User: How does a nanobody grip a patch crowded with acidic side chains, which are costly to pull out of water? The target is the CRISPR-associated endoribonuclease Cas2 from an unclassified Thermoplasma.

Target: MYAILVYDVDEKRVSKINKYLKRYLIWVQNSVFEGEITDALLNEMMEGLDERLEEGDSVILYKFKTKGYVDRFIIGEKRDLNVI

Starting nanobody: EVQLVESGGGLVQPGGSLRLSCAASGVTRNIRTAGWFRQAPGKGREFVATHKRLRDGVRTNYADSVKGRFTISRDNAGNSVYLQMNSLRAEDTAVYYCLFRKFNANYVEMRYNYWGQGTQVTVSS

Predicted structure:
Amino acid sequence: MYAILVYDVDEKRVSKINKYLKRYLIWVQNSVFEGEITDALLNEMMEGLDERLEEGDSVILYKFKTKGYVDRFIIGEKRDLNVI
Amino acid sequence: EVQLVESGGGLVQPGGSLRLSCAASGVTRNIRTAGWFRQAPGKGREFVATHKRLRDGVRTNYADSVKGRFTISRDNAGNSVYLQMNSLRAEDTAVYYCLFRKFNANYVEMRYNYWGQGTQVTVSS
Repeated sequence: MYAILVYDVDEKRVSKINKYLKRYLIWVQNSVFEGEITDALLNEMMEGLDERLEEGDSVILYKFKTKGYVDRFIIGEKRDLNVI
Repeated sequence: EVQLVESGGGLVQPGGSLRLSCAASGVTRNIRTAGWFRQAPGKGREFVATHKRLRDGVRTNYADSVKGRFTISRDNAGNSVYLQMNSLRAEDTAVYYCLFRKFNANYVEMRYNYWGQGTQVTVSS
């Protein structure tokens, strides 16, 4: 499946959450991650994320059956995305 | 289903102490997170403290307004959560609600909160 994940956490924890999510998904910008992922790895990622989050934090996960459901449109400077 | 009953609230003078208890009926073994929220009259429910059981230990978190004064704990079986409140102030006056939070990555709403009915804490001369 293809996933898009957006999180909102305290600024002092942003870097730690970013480092954790890089094990599973590609960092796009800010607190946005996306990529191909299996159901098993997605569940592992979300379990570990729940463990790391604190009160007031939020996460939204958008799941798509295939990458073909997602069209990405960009305005502004083109970043070097680590799409692997 | 999980049902929660808070106790230990009451009237106390500024600088005093209270210990809140929250007893869960039902199965809480798989529930990692327990905590306390409070609601003052005319205000929204605000975070006080959480206790999270981890694979390798425990993590507690506190609202800045209660750090160093309040201590959250949970019994070994995980069916009760406690809040030790020291150095109480007038602004701590509120209804205190306990929380048990279930997590399941296969649900659309991955976190589900079980709330108690609340216990009144009044800090007044």

Model: It has to compensate for the water it displaces. The site spans a target helix bearing N43, M46, E47, D50 and E51, and the following loop with L53, E54 and E55. Numbering is sequential along each chain, not by an antibody scheme. All structures and binding outcomes here are predictions, with no affinity measurements behind them.

User: What does L54I do in the binder's CDR2?

Model: The predicted effect is positive, and this mutant becomes the working design. Isoleucine rests against target E51, as leucine does. Nearby, the backbone of binder R55 gains a hydrogen bond to E51 and binder R59 meets target E54, although R55 also approaches the like-charged target R52. Branching closer to the backbone may settle the loop.

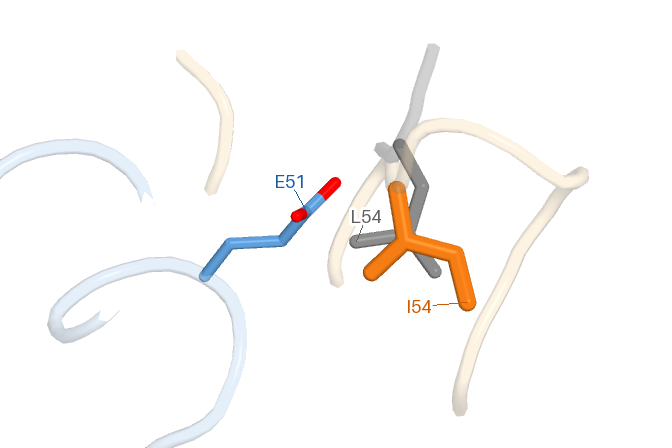
L54I beside target E51, with the old side chain gray, the new one orange and target residues blue. Each close-up shows one of several predicted models, with close polar atoms joined by dashes; a bond that most other predictions lack is treated as absent in the text.

User: And F103R in CDR3?

Model: It has a strongly negative predicted effect. Phenylalanine lies across target M46, E47 and D50, whereas the arginine mutant cannot be placed reliably. Despite the acids, this spot seems to suit a flat, nonpolar face.

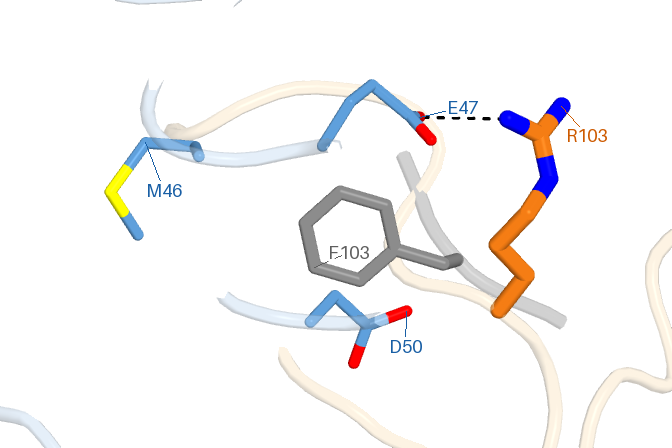
F103R with target M46, E47 and D50.

User: What if F103R comes with R111K, also in CDR3?

Model: The prediction is again strongly negative. Both the ring and the arginine that forms a salt bridge to target D50 are replaced, and no dependable binding mode emerges. Since F103R is damaging alone, lysine's share is unknown.

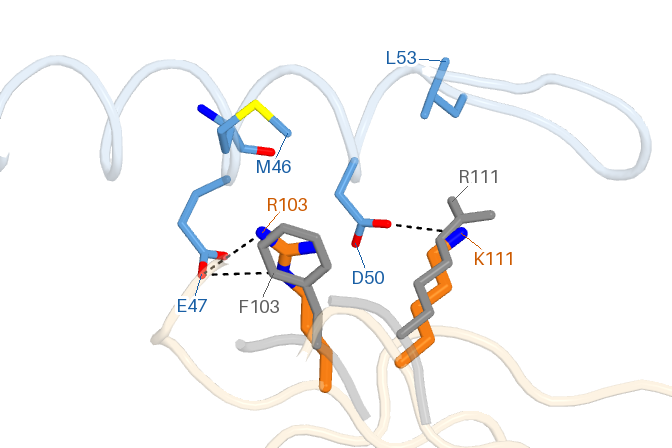
F103R and R111K with target M46, E47, D50 and L53.

User: How about F103M?

Model: Its predicted effect is negative. Methionine stays hydrophobic, yet the binder's placement becomes uncertain. A flexible chain probably covers target M46, E47 and D50 less well than a rigid ring.

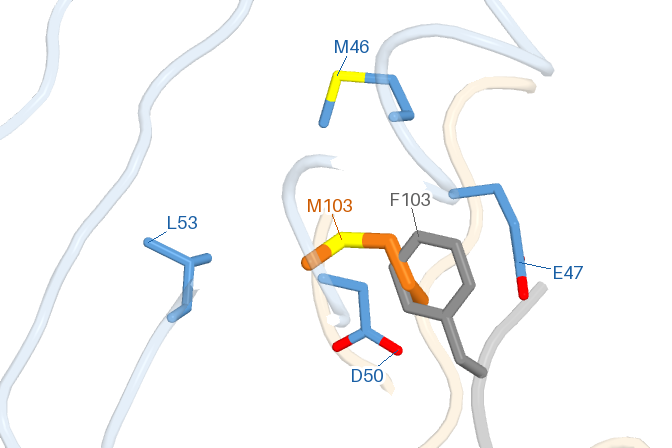
F103M with target M46, E47, D50 and L53.

User: What follows from R101N in CDR3?

Model: A large negative effect is predicted. Arginine forms a salt bridge with target E55. Asparagine is shorter and neutral, which may explain why the mutant has no convincing fit.

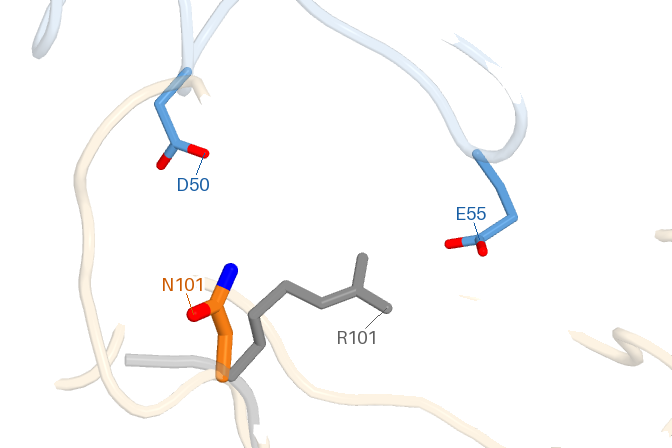
R101N laid onto the earlier design's pose, with target D50 and E55.

User: And R59G in CDR2 together with N106F in CDR3?

Model: For this pair the predicted effect is strongly negative. Binder R59 hydrogen-bonds to the backbone of target E51 and pairs with target E54, while binder N106 grazes target N43. Glycine removes a side chain and phenylalanine adds bulk; the resulting complex is uncertain, and either edit could be responsible.

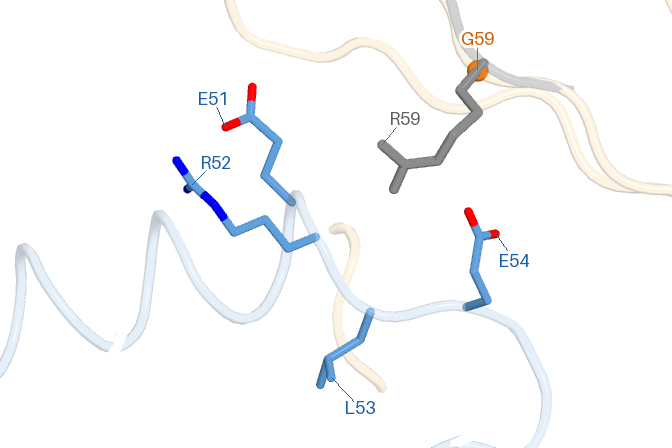
R59G laid onto the earlier design's pose, with target E51, R52, L53 and E54.

User: What about R32L in CDR1?

Model: The effect is predicted to be negative. Arginine forms salt bridges with target E47 and D50 and leans on E51. The mutant lacks a clear docking position, plausibly because leucine cannot offset those charges.

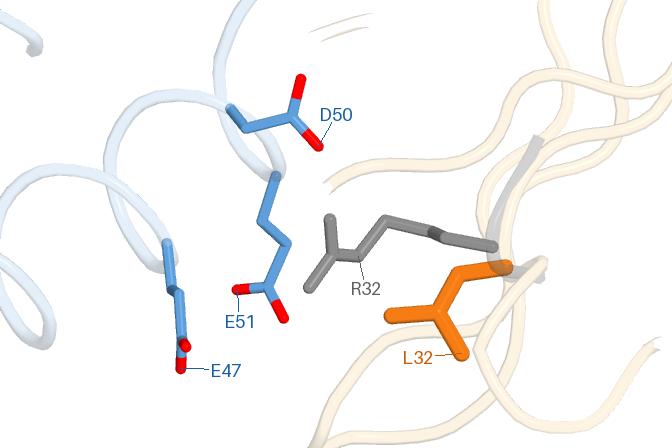
R32L with target E47, D50 and E51.

User: What does V108R do in CDR3?

Model: Its predicted effect is positive, so it joins L54I in the working design. Neither side chain touches the target consistently, and binder R59 stops resting against target E54, so the contacts do not explain the gain. Longer-range attraction to the acidic surface is one possibility.

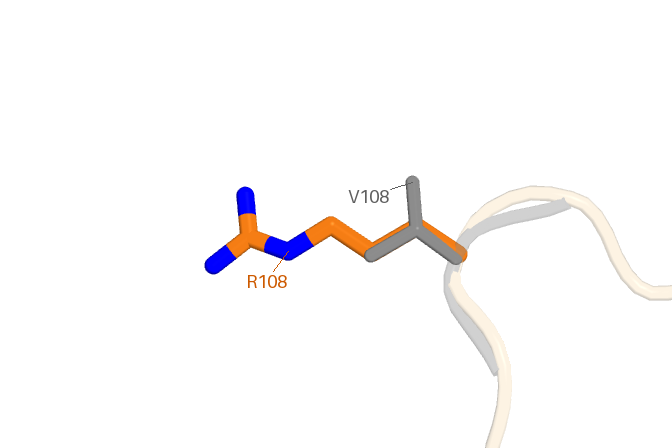
V108R, with no target residue close enough to draw.

User: How do I54P and N106K fare together?

Model: Their predicted effect is strongly negative. Proline still meets target E51, but lysine only brushes target N43, where asparagine makes a hydrogen bond. Binder R32 loses contacts with target D50 and E51, and binder K52 loses its bond to the E51 backbone. Proline may distort CDR2, though neither edit is isolated.

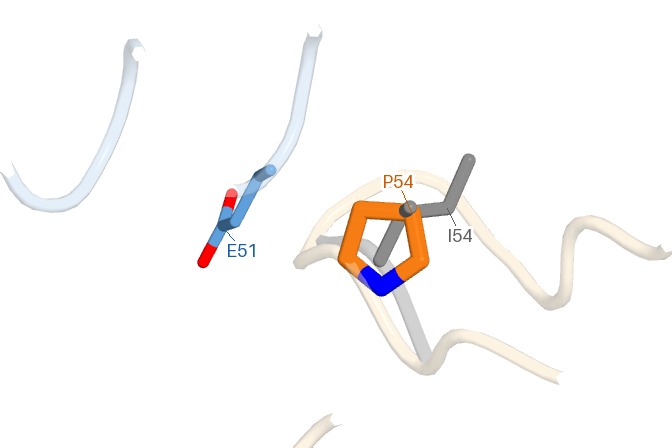
I54P beside target E51.

User: And I54Y?

Model: That gives a large negative predicted effect. Isoleucine fits against target E51, while the tyrosine mutant finds no trustworthy orientation. The ring may be too bulky here.

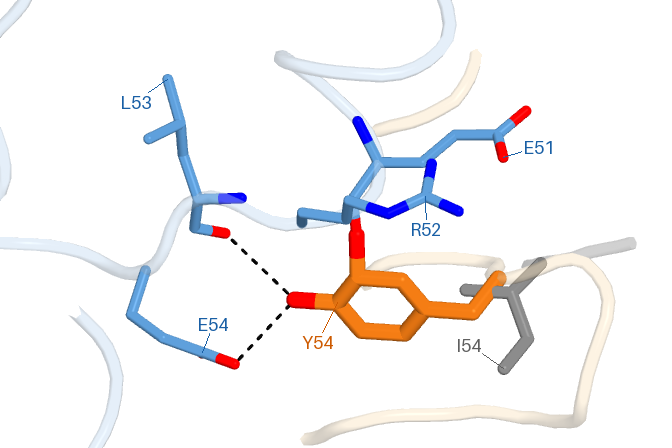
I54Y with target E51, R52, L53 and E54.

User: What happens with F103Y?

Model: The predicted effect is strongly negative. Only a hydroxyl is added to the ring covering target M46, E47 and D50, yet the modelled complex becomes unreliable. Burying that polar group may be costly.

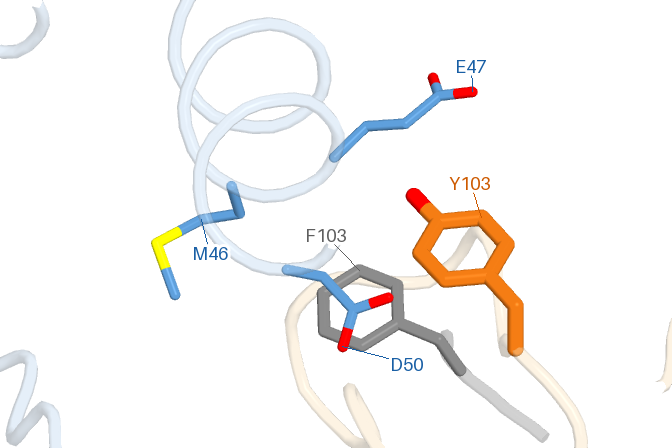
F103Y with target M46, E47 and D50.

User: How about R59Y?

Model: The predicted effect is roughly neutral, and the working design keeps arginine. Tyrosine touches and hydrogen-bonds to target E54, replacing a salt bridge there, a bond to the target E51 backbone and a like-charge encounter with target K16. Binder F37 gains contact with target E55, while binder K52 and R55 lose contacts with E51. Gains and losses seem to cancel.

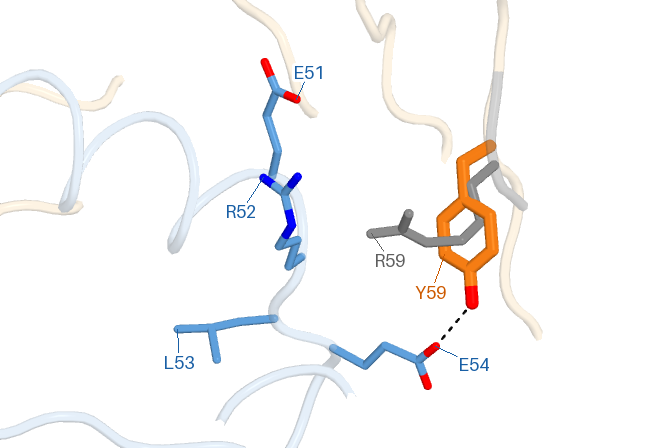
R59Y with target E51, R52, L53 and E54.

User: And I54H?

Model: A strongly negative effect is predicted. Histidine still lies against target E51, and binder R32 gains a salt bridge there. However, binder K52 and R55 lose their hydrogen bonds to E51, and binder T50 leaves target E55. Position 54 may matter mainly for how it positions its neighbors.

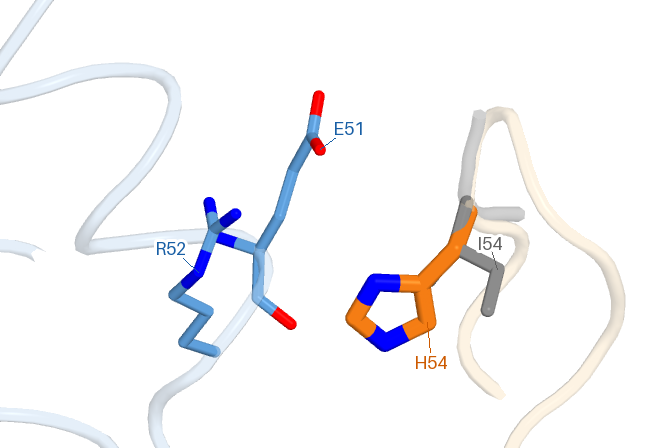
I54H with target E51 and R52.

User: What does R101W do?

Model: Its predicted effect is large and negative. Tryptophan cannot form arginine's salt bridge to target E55, and the binder's position is left in doubt. Taken with R101N, this suggests that neither bulk nor polarity replaces the charge.

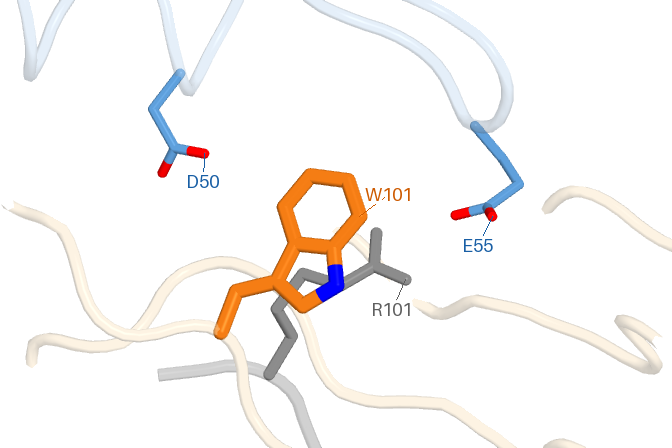
R101W with target D50 and E55.

User: What if F103Y is paired with A105S in CDR3?

Model: Together they have a strongly negative predicted effect. Here tyrosine keeps the ring's contacts and adds a hydrogen bond to the target E47 backbone. But serine only skims target N43, where alanine sits snugly, and binder N106 loses its bond to N43. F103Y is harmful alone, so serine's part is unclear.

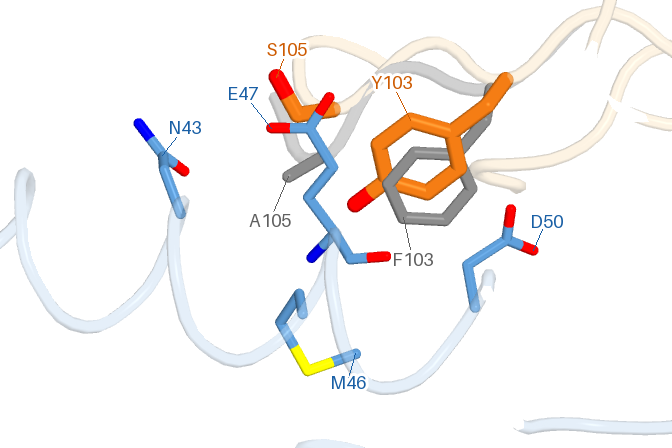
F103Y and A105S with target N43, M46, E47 and D50.

User: And R53E in CDR2 with A105P?

Model: The predicted effect is positive, and both enter the working design. Proline extends alanine's contact with target N43 to E47, while binder position 53 has no lasting contact either way. Binder F37 gains contact with target E55 as binder T50 loses it, and binder R32 gives up contacts with target E47 and E51. Proline may stiffen CDR3 against the helix, but the credit belongs to the pair.

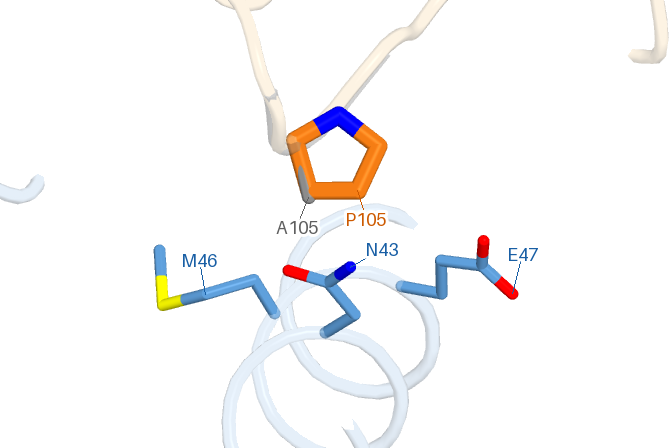
A105P with target N43, M46 and E47.

User: What about N106G?

Model: Here the predicted effect is negative. Glycine loses asparagine's hydrogen bond to target N43 and may loosen the loop. Binder K52 gains a bond to the target E51 backbone, apparently too little to compensate.

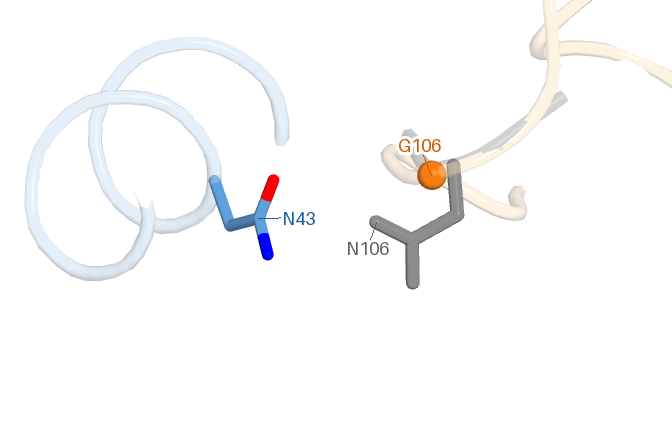
N106G beside target N43.

User: How do R55S in CDR2 and K102L in CDR3 fare?

Model: Their combined predicted effect is strongly negative. Serine keeps the backbone hydrogen bond to target E51 and adds its own, binder R59 and N61 gain bonds to target E54, and position 102 stays without a stable contact. These contacts do not explain the result; removing positive charges near an acidic surface might.

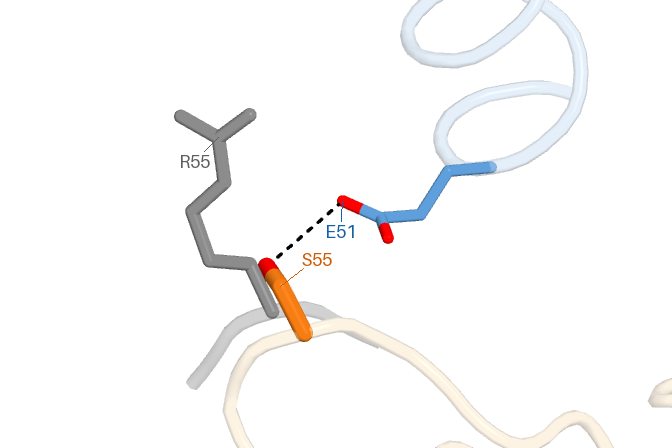
R55S beside target E51.

User: And R111Y?

Model: The prediction is a large negative effect. Tyrosine touches and hydrogen-bonds to target D50 in place of a salt bridge, and binder P105 loses target E47. New salt bridges from binder K52 to target D50 and binder R59 to target E54 seem not to make up for it.

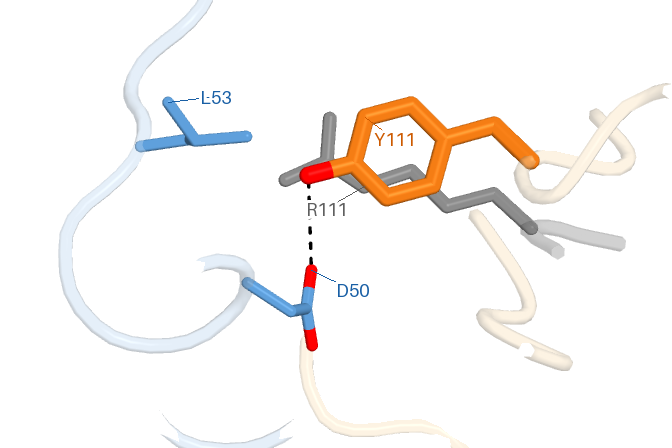
R111Y with target D50 and L53.

User: Which design comes out best overall?

Model: The one carrying R53E, L54I, A105P and V108R. Its predicted improvement over the start is large, and its modelled interface is moderately confident.

Final design: EVQLVESGGGLVQPGGSLRLSCAASGVTRNIRTAGWFRQAPGKGREFVATHKEIRDGVRTNYADSVKGRFTISRDNAGNSVYLQMNSLRAEDTAVYYCLFRKFNPNYREMRYNYWGQGTQVTVSS

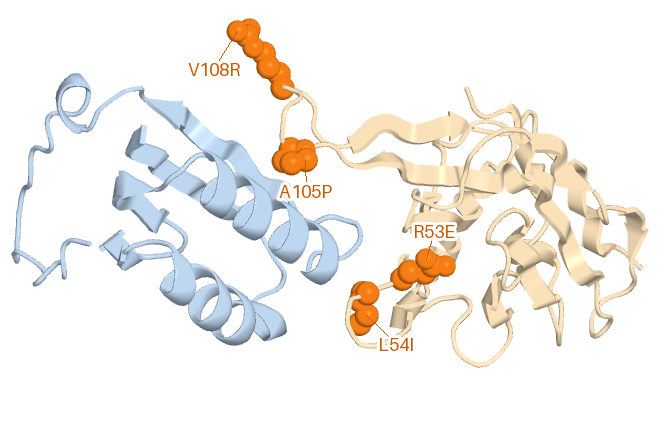
The whole final complex, with the target pale blue, the binder pale orange and side chains that differ from the start as orange spheres.

User: So what does this target want from a binder?

Model: The predictions favor positive side chains around a nonpolar center. Binder R101 pairs with target E55, R111 with target D50 and R32 with the helix acids (E51 in the final design), while binder K52 bonds to the target backbone. Binder F103 and M110 cover target M46, and framework F37 and F47 lie against target E55.

On the binder, they also favor isoleucine at 54, arginine at 108, asparagine at 106 to bond with target N43, and proline at 105, at least alongside R53E. Position 59 accepts arginine or tyrosine. They disfavor neutral replacements at 32, 101 or 111, tyrosine or histidine at 54, and arginine, methionine or even tyrosine in place of F103.